Biochemist: How does an antibody grip a helix that mixes greasy and charged side chains, then runs into a loop with exposed polar groups? That is the problem posed by this DRBM domain of human double-stranded RNA-binding protein Staufen homolog 2.

The target sequence is SEISLVFEIALKRNMPVSFEVIKESGPPHMKSFVTRVSVGEFSAEGEGNSKKLSKKRAATTVLQELKK

The starting antibody Fv is VH: QVQLQQSGPRLVRPSQTLSLTCAISGDSIDASMVAWSWIRQSPSRGLEWLGRTLVSIIKSNYYAVSVKSRITVNPDTSRNQFTLQLNSVTPEDTALYYCARDGFANLSSIVFDYWGQGTLVTVSS VL: QSALTQPASVSGSPGQSITISCTGTSSNVGRGLHLSWYQQHPDKAPKVLLYDVSKRPSGVSSRFSGSKSGNTASLTISGLQAEDQADYHCSSTDKNGDWVFGGGTKLTVL

Modelled complex:
Amino acid sequence: SEISLVFEIALKRNMPVSFEVIKESGPPHMKSFVTRVSVGEFSAEGEGNSKKLSKKRAATTVLQELKK
Amino acid sequence: QVQLQQSGPRLVRPSQTLSLTCAISGDSIDASMVAWSWIRQSPSRGLEWLGRTLVSIIKSNYYAVSVKSRITVNPDTSRNQFTLQLNSVTPEDTALYYCARDGFANLSSIVFDYWGQGTLVTVSS
Amino acid sequence: QSALTQPASVSGSPGQSITISCTGTSSNVGRGLHLSWYQQHPDKAPKVLLYDVSKRPSGVSSRFSGSKSGNTASLTISGLQAEDQADYHCSSTDKNGDWVFGGGTKLTVL
């Protein structure tokens, strides 16, 4: 998965990793979540209708930054 | 429960190759988000990290500068184990050798969270 | 010789507090990345005691605490107990991504 690949890049380079849900909005049946991921000096955000989806989208975006 | 079981000869002659095996149970060598390391311990140098293999999505090895010209770490997925080979040993390589798993504590920091039992290898003629 | 400097030994009496120092450079301890402490009882492998400077894994007593100031990390053990008698190792990564360890500190409980 994209999340697992983020952690494995961190293992390869001994980088710190964090995922944090930074925003939760909307009514209970239409929740929206924003997650920020940080890997070393790189960070990105992702939005989704679940915490899992927002994390996956954050991971996908930061992977683009890590690949350059 | 993850367990690391070491095996290999305890006496090696100078100039020969030191070879140790670490068998993994309770986890897969190709599990994601982990790596597998060799670390040694001696009275004069304390703990010394030697190298690691990353087997799952990223397949790569990384070796400490002090030994990189002599070391190879090989994963064996069919046997769920990994090996250390250290070439051209001298008495300075006498140490207690450990295998260990590199894992994430609380999904944030890398630590060595599981260790083998240790193998004392003496390099002597 | 080890990359990080720890005192060779420290002692204390039951119930007291003791602190073990770990001094490196701006290239390793000063960065504070993967700064961890390991406890090692005789004839046993090391065990994670603290990670990320001050965080405790599940099952580690709150008597163990950690801090960092500049290039020096500290492990503090309060309410010292006989079973705390062990070797303590600090570790971090350096700017090149290599793991570095202290030489270890033998704690004796009198």
């Amino acid at each position: 998965s994209e999340i697992s690949l983020v952690f494995e890049i961190a293992l390869k380079r001994n980088m710190p990793v964090s995922f944090e849900v930074i925003k939760e909005s909307g009514p209970p049946h239409m929740k929206s979540f924003v997650t920020r991921v940080s890997v070393g000096e790189f960070s990105a955000e992702g939005e989704g209708n679940s915490k899992k989806l927002s994390k996956k989208r954050a991971a996908t975006t930061v992977l683009q930054e890590l690949k350059k | 429960q993850v367990q690391l079981q070491q095996s290999g000869p305890r006496l090696v002659r100078p100039s020969q190759t030191l070879s140790l095996t670490c068998a993994i149970s309770g986890d897969s060598i190709d599990a994601s988000m982990v790596a597998w390391s060799w670390i040694r311990q001696s009275p004069s140098r304390g703990l010394e990290w030697l190298g690691r293999t990353l087997v799952s999505i990223i397949k790569s090895n990384y070796y400490a500068v002090s030994v990189k010209s002599r070391i190879t770490v090989n994963p064996d997925t069919s046997r769920n184990q990994f090996t250390l080979q250290l070439n051209s040993v001298t008495p300075e390589d006498t140490a207690l050798y450990y295998c260990a798993r590199d894992g994430f504590a609380n999904l944030s920091s890398i630590v060595f969270d599981y260790w083998g039992q240790g193998t004392l290898v003496t390099v002597s003629s | 010789q080890s990359a990080l400097t720890q005192p060779a030994s420290v002692s204390g009496s039951p119930g007291q507090s003791i602190t073990i120092s770990c001094t490196g450079t701006s290239s390793n301890v000063g960065r504070g990345l993967h700064l961890s402490w390991y406890q090692q009882h005789p004839d046993k492998a090391p065990k994670v005691l603290l990670y990320d400077v001050s965080k405790r894994p599940s099952g580690v007593s709150s008597r163990f605490s950690g801090s960092k100031s500049g290039n020096t990390a500290s492990l503090t053990i309060s309410g010292l107990q006989a079973e705390d008698q062990a070797d303590y190792h600090c570790s971090s990564t350096d700017k090149n991504g290599d793991w570095v360890f202290g030489g270890g500190t033998k704690l004796t409980v009198l």

Structural biologist: All the structures and binding effects we discuss are computed, not measured. Numbering is sequential along each chain, with H: for the heavy chain, L: for the light chain and no prefix for the target. At the start, the heavy chain covers the helix from S4 to K12, while the light chain meets the loop at N14 and P16.

Biochemist: The first trial is H:A35K, in CDR-H1, where the alanine only grazes L11. What does lysine do?

Structural biologist: Predicted affinity falls sharply against the parent sequence, meaning the best design so far, and no reliable binding pose emerges. A long, charged side chain probably fits poorly beside hydrophobic L11.

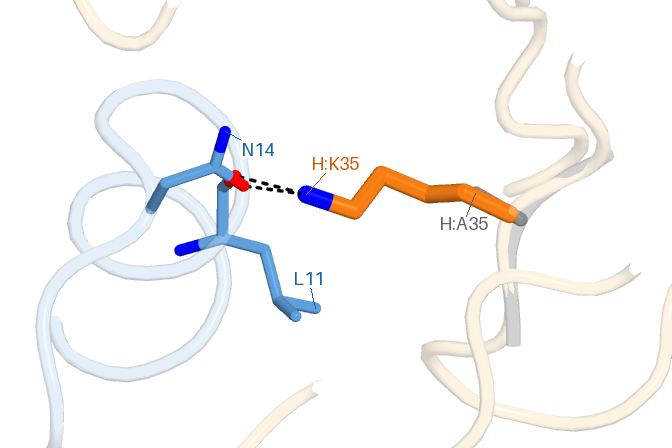
H:A35K is shown with L11 and N14, with the old side chain gray, the new one orange and target residues blue. Throughout, dashed lines are the polar contacts of just the one model drawn; the text goes by what most predictions agree on, which may be fewer bonds.

Biochemist: In CDR-H2, H:R52 hydrogen-bonds to the backbone of L11 and K12. What about H:R52Y?

Structural biologist: That is computed to be strongly unfavorable, and the antibody cannot be placed with confidence. Arginine offers several donors to carbonyls near the end of a helix, which a single tyrosine hydroxyl probably cannot match.

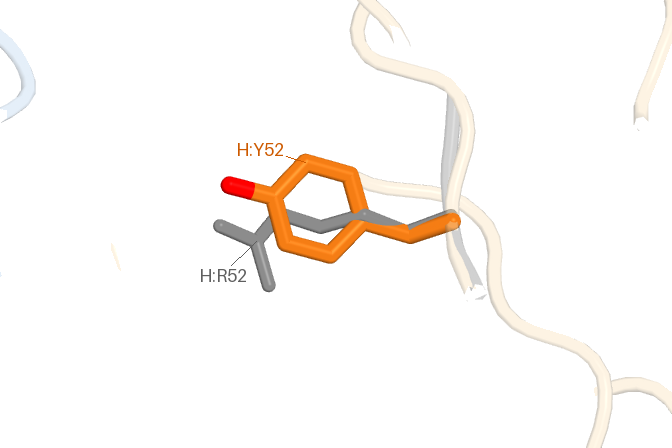
The old and new side chains of H:R52Y are overlaid.

Biochemist: Nearby, H:L54 rests against L11 and K12. How does H:L54W fare?

Structural biologist: It scores far below the parent sequence. There is no trustworthy pose to inspect, but the indole may be too bulky for the space leucine fills.

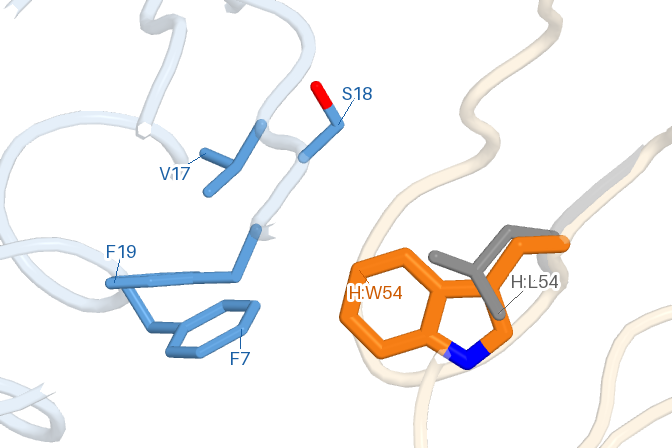
H:L54W appears with F7, V17, S18 and F19.

Biochemist: H:S32, in CDR-H1, lightly brushes S4 and E8. Does H:S32R matter?

Structural biologist: Predicted affinity is essentially unchanged, so serine stays. Arginine skims S1, S4 and E8 without forming a salt bridge, which suggests a peripheral position.

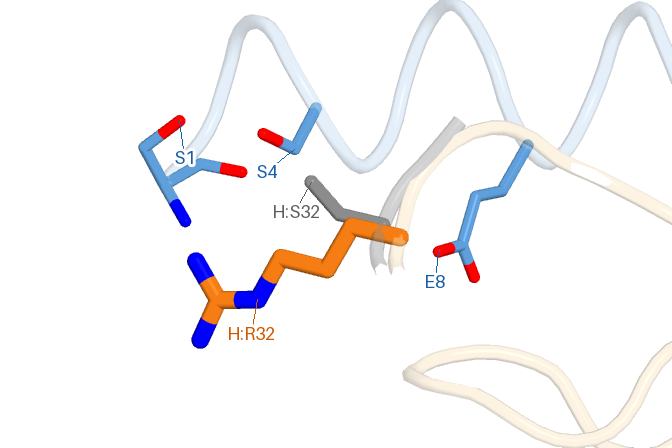
H:S32R is shown near S1, S4 and E8.

Biochemist: Back at H:L54, which lies on L11 and K12, what does H:L54Y give?

Structural biologist: The modelled interface probably deteriorates. Tyrosine contacts F7, E8 and L11 and hydrogen-bonds to E8, but the pose shifts. Although bonds to N14 appear, H:M33 and H:S56 lose theirs to E8, and H:R52 loses its bond to L11. Both aromatic replacements may be too large for the original arrangement.

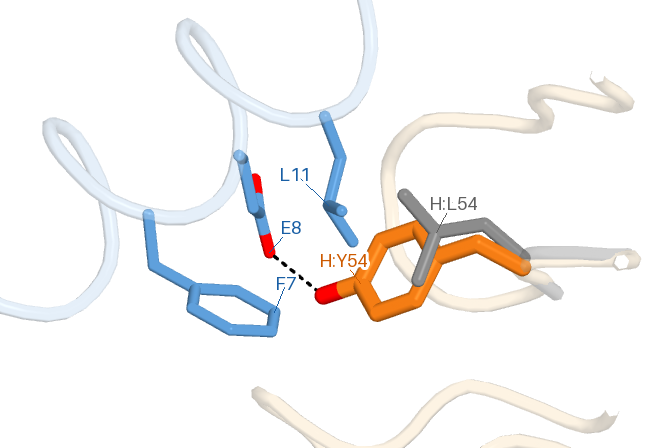
H:L54Y is drawn with F7, E8 and L11.

Biochemist: H:I57, also in CDR-H2, touches S4, L5 and E8, and its backbone bonds to E8. What happens with H:I57T?

Structural biologist: It is predicted to destabilize the complex greatly, leaving no dependable pose. Threonine keeps the branching but is smaller and more polar, so hydrophobic bulk may matter here.

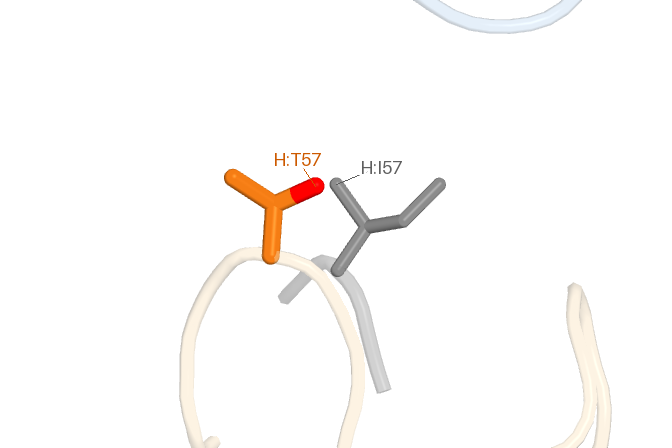
The two side chains of H:I57T are superimposed.

Biochemist: Suppose H:S56R comes with H:D102W. The serine hydrogen-bonds to E8, and the CDR-H3 aspartate hardly reaches L11.

Structural biologist: The pair scores below the parent sequence, with no convincing pose. Both changes add bulk and could crowd the helix, but neither can be blamed alone.

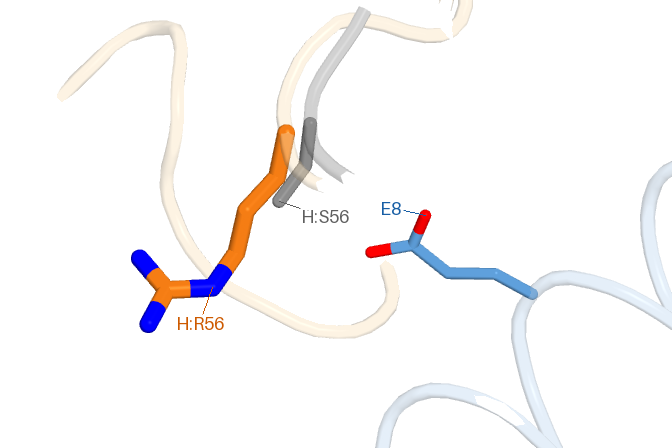
H:S56R is shown with E8.

Biochemist: And H:V34F with H:I58V? H:V34 is marginally in contact with L11, while H:I58 lies against L5, E8 and I9 and bonds to E8 through its backbone.

Structural biologist: Predicted affinity falls steeply, and the placement becomes uncertain. Phenylalanine might distort CDR-H1, or valine might leave a gap beneath CDR-H2. This trial cannot separate the two.

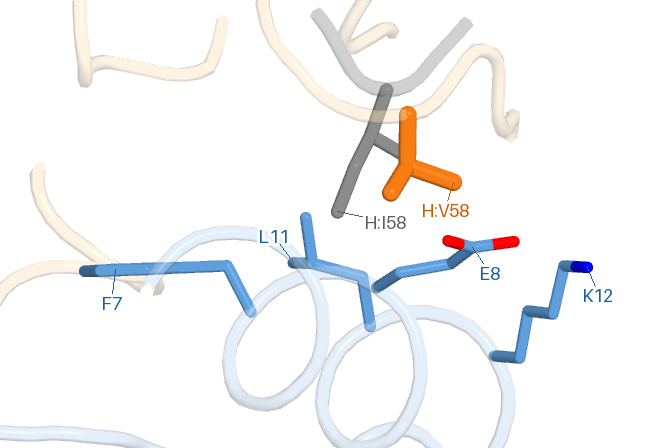
H:I58V appears with F7, E8, L11 and K12.

Biochemist: In CDR-H3, H:F104 covers F7 and L11. What is the effect of H:F104M?

Structural biologist: It is computed to be unfavorable, with some doubt. Methionine reaches the same residues and L:L33 gains M15, but H:L54 loses L11. A flat ring may fit this hydrophobic patch better than a flexible chain.

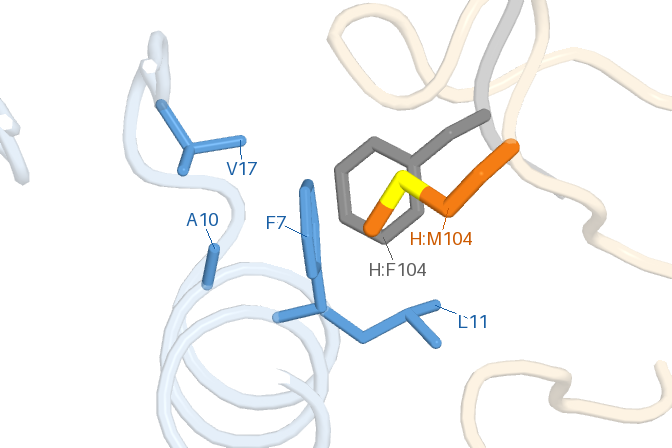
H:F104M is drawn among F7, A10, L11 and V17.

Biochemist: H:L107, in the same loop, also leans on F7. How about H:L107V?

Structural biologist: It probably scores below the parent sequence, which is still the starting design. Valine keeps the F7 contact, while H:F104 and H:S108 gain contacts with V17, so the contacts do not explain the result.

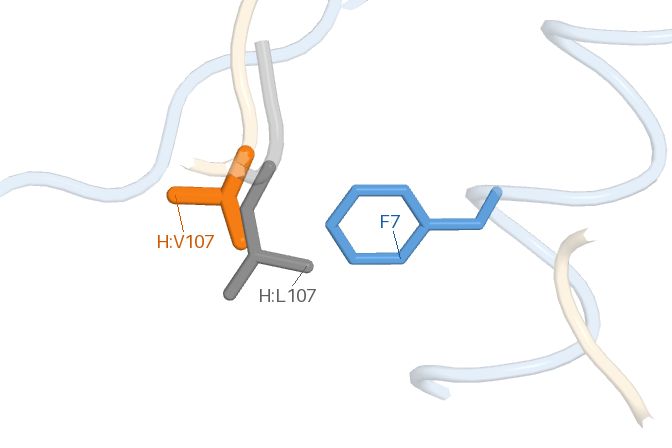
H:L107V is shown beside F7.

Biochemist: What does H:I58L do by itself, where isoleucine meets L5, E8 and I9?

Structural biologist: Predicted affinity rises, and this becomes the parent sequence. Leucine keeps those contacts and the backbone bond to E8, and also reaches K12. Elsewhere, H:F104 gains V17 and H:M33 loses its bond to E8. Moving the branch outward probably lets the side chain lie along the lysine's hydrocarbon stem.

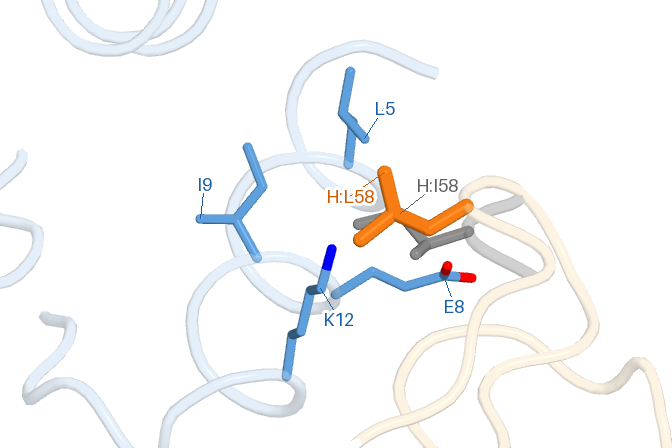
H:I58L appears with L5, E8, I9 and K12.

Biochemist: In CDR-L3, L:G97 makes a backbone hydrogen bond to N14. What follows from L:G97N?

Structural biologist: The modelled interface deteriorates, so the change is not kept here. Asparagine retains the bond and presses against N14, and H:R52 and L:W99 also bond to N14. However, L:H34 loses its packing against N14, and H:F104 loses V17. In this setting, the new bonds may not repay the lost packing.

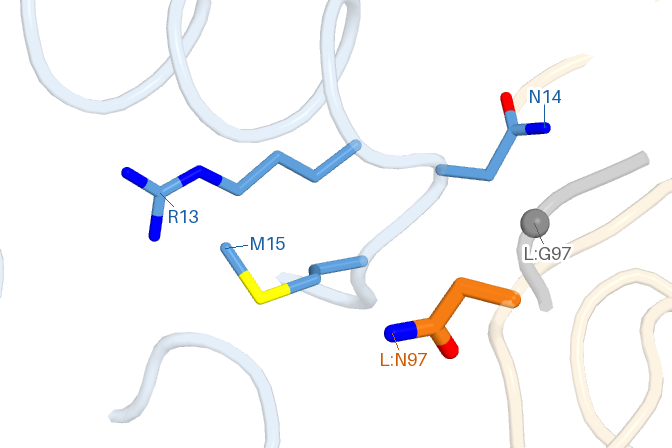
L:G97N is shown with R13, N14 and M15.

Biochemist: L:H34, in CDR-L1, sits against N14 and bonds to its backbone. What about L:H34N?

Structural biologist: It is predicted to stabilize the complex and is carried forward. Asparagine preserves the bond but rests against P16. H:M33 regains its E8 bond, and H:R52 and H:S60 settle against K12, although H:I57 loses L5. The smaller polar group may let both chains seat more comfortably.

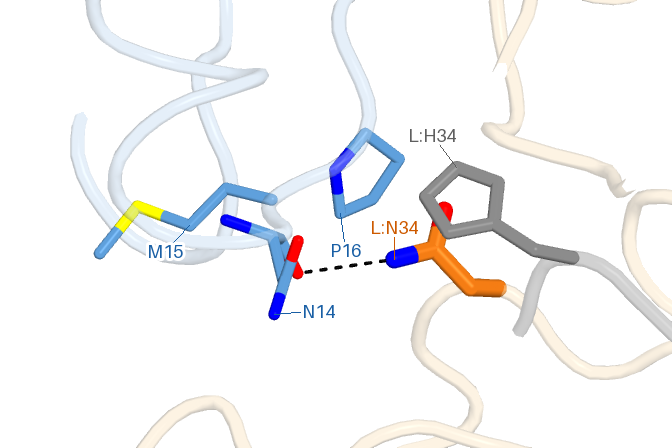
L:H34N is drawn with N14, M15 and P16.

Biochemist: Now take H:L107G with L:G97N. The leucine contacts F7, and the glycine's backbone bonds to N14.

Structural biologist: They score level with the parent sequence, so neither is adopted. H:G107 only brushes F7 and V17, while L:N97 keeps the N14 bond. H:A35 gains L11, but the salt bridge from L:R31 to E41 disappears. Such gains and losses may cancel.

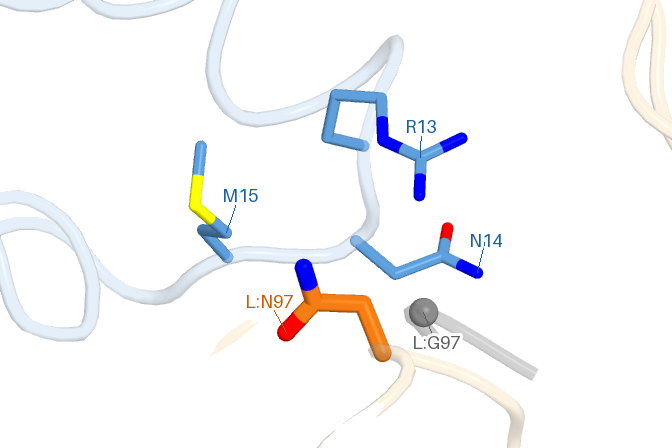
L:G97N appears beside R13, N14 and M15.

Biochemist: What if H:I57L accompanies L:G97N instead? The isoleucine touches S4 and E8 and has a backbone bond to E8, and the glycine has its bond to N14.

Structural biologist: The modelled interface improves slightly, and both changes enter the parent sequence. H:L57 scarcely meets E8, whereas L:N97 keeps the N14 bond, adds one to the R13 backbone and contacts M15. L:W99 bonds to N14 and H:A35 meets L11, while H:L58 and L:T93 lose their bonds to E8 and N14, respectively. A closer hold on the loop may outweigh a looser one on E8, but the credit belongs to the pair.

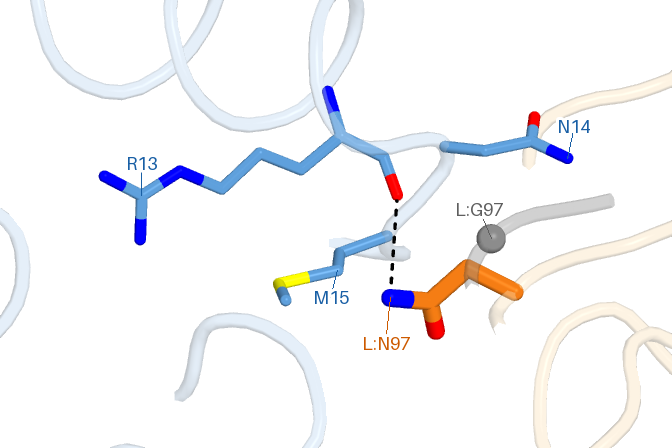
L:G97N is drawn alongside R13, N14 and M15.

Biochemist: L:L33, in CDR-L1, lies against P16 and G40. How does L:L33H compare?

Structural biologist: Predicted affinity holds about steady, and leucine stays. Histidine finds no lasting contact and the pose shifts, with H:M33 gaining I3 and S4 as H:A35 and H:L54 lose L11. The new contacts may compensate.

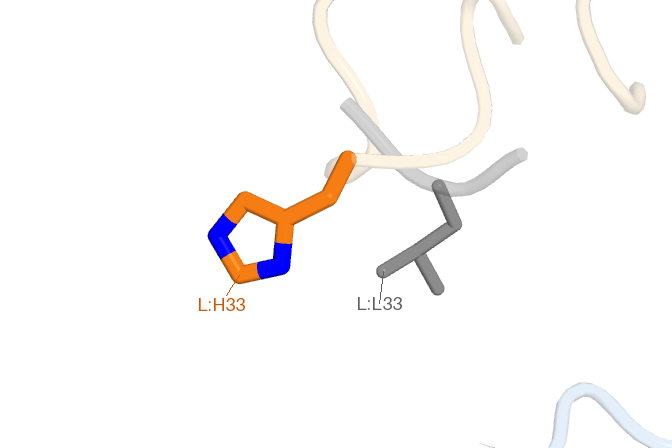
The side chains exchanged in L:L33H are overlaid.

Biochemist: Consider H:M33G with H:L57F. The CDR-H1 methionine contacts F7 and bonds to E8 through its backbone, while the leucine just grazes E8.

Structural biologist: The pair is computed to be neutral and is not retained. Glycine keeps the backbone bond, which needs no side chain, and phenylalanine reaches L5, while L:W99 loses its N14 bond. The L5 contact may offset the losses.

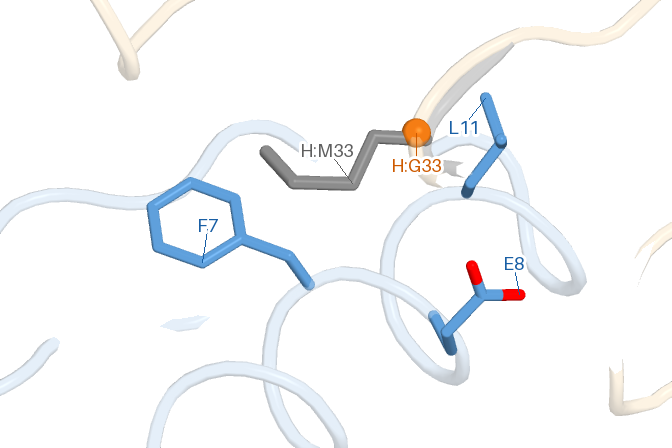
H:M33G is shown with F7, E8 and L11.

Biochemist: H:I110, in CDR-H3, nestles among L11, N14 and M15. What does H:I110F do?

Structural biologist: It scores far below the parent sequence. The ring meets L11, P16 and V17 in a shifted pose. Despite new bonds to F19 and G40 elsewhere, H:R52 loses its bonds to both L11 and K12. The extra bulk probably pries the antibody away from the end of the helix.

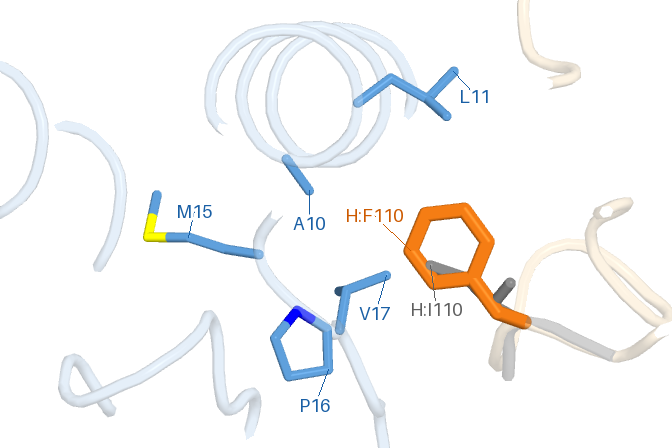
H:I110F appears among A10, L11, M15, P16 and V17.

Biochemist: And L:N34Y with L:N97L? L:N34 bonds to the N14 backbone and touches P16, while L:N97 bonds to R13 and N14 and touches M15.

Structural biologist: Predicted affinity hardly moves, so both asparagines stay. In a shifted pose, tyrosine bonds to the V17 backbone and leucine lies across N14, M15 and P16. Packing may substitute for the lost hydrogen bonds.

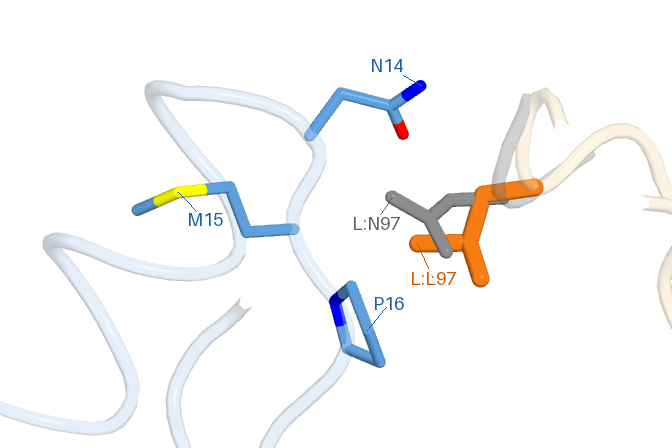
L:N97L is drawn with N14, M15 and P16.

Biochemist: Which design is best overall?

Structural biologist: The one carrying H:I57L, H:I58L, L:H34N and L:G97N. It scores far above the start, and its interface is predicted with confidence.

Its sequence is VH: QVQLQQSGPRLVRPSQTLSLTCAISGDSIDASMVAWSWIRQSPSRGLEWLGRTLVSLLKSNYYAVSVKSRITVNPDTSRNQFTLQLNSVTPEDTALYYCARDGFANLSSIVFDYWGQGTLVTVSS VL: QSALTQPASVSGSPGQSITISCTGTSSNVGRGLNLSWYQQHPDKAPKVLLYDVSKRPSGVSSRFSGSKSGNTASLTISGLQAEDQADYHCSSTDKNNDWVFGGGTKLTVL

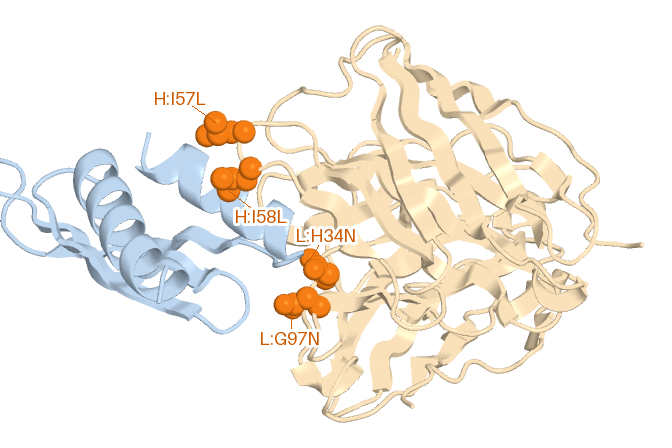
The whole final complex has the target in pale blue, the binder in pale orange and the side chains that differ from the start as orange spheres.

Biochemist: So what does this target want from a binder?

Structural biologist: The predictions favor closely fitted hydrophobic side chains over F7, L11 and the stem of K12: leucine at H:54 and H:58, isoleucine at H:110, and probably phenylalanine at H:104. Small H:A35 fits beside L11, and H:57 seems to prefer a sizeable nonpolar residue. Around that patch, the favored design uses H:R52 to bond the backbone at the end of the helix, and H:S56 and the H:M33 backbone to hold E8.

On the loop side, they favor asparagine at L:34 for the N14 backbone, while L:R31 pairs with E41. The value of asparagine at L:97 depends on the accompanying changes, and this side tolerates some alternatives. The predictions argue against lysine at H:35, tyrosine at H:52, threonine at H:57 and aromatic rings at H:54 or H:110. Near L11, matching the available space appears to matter more than adding contacts.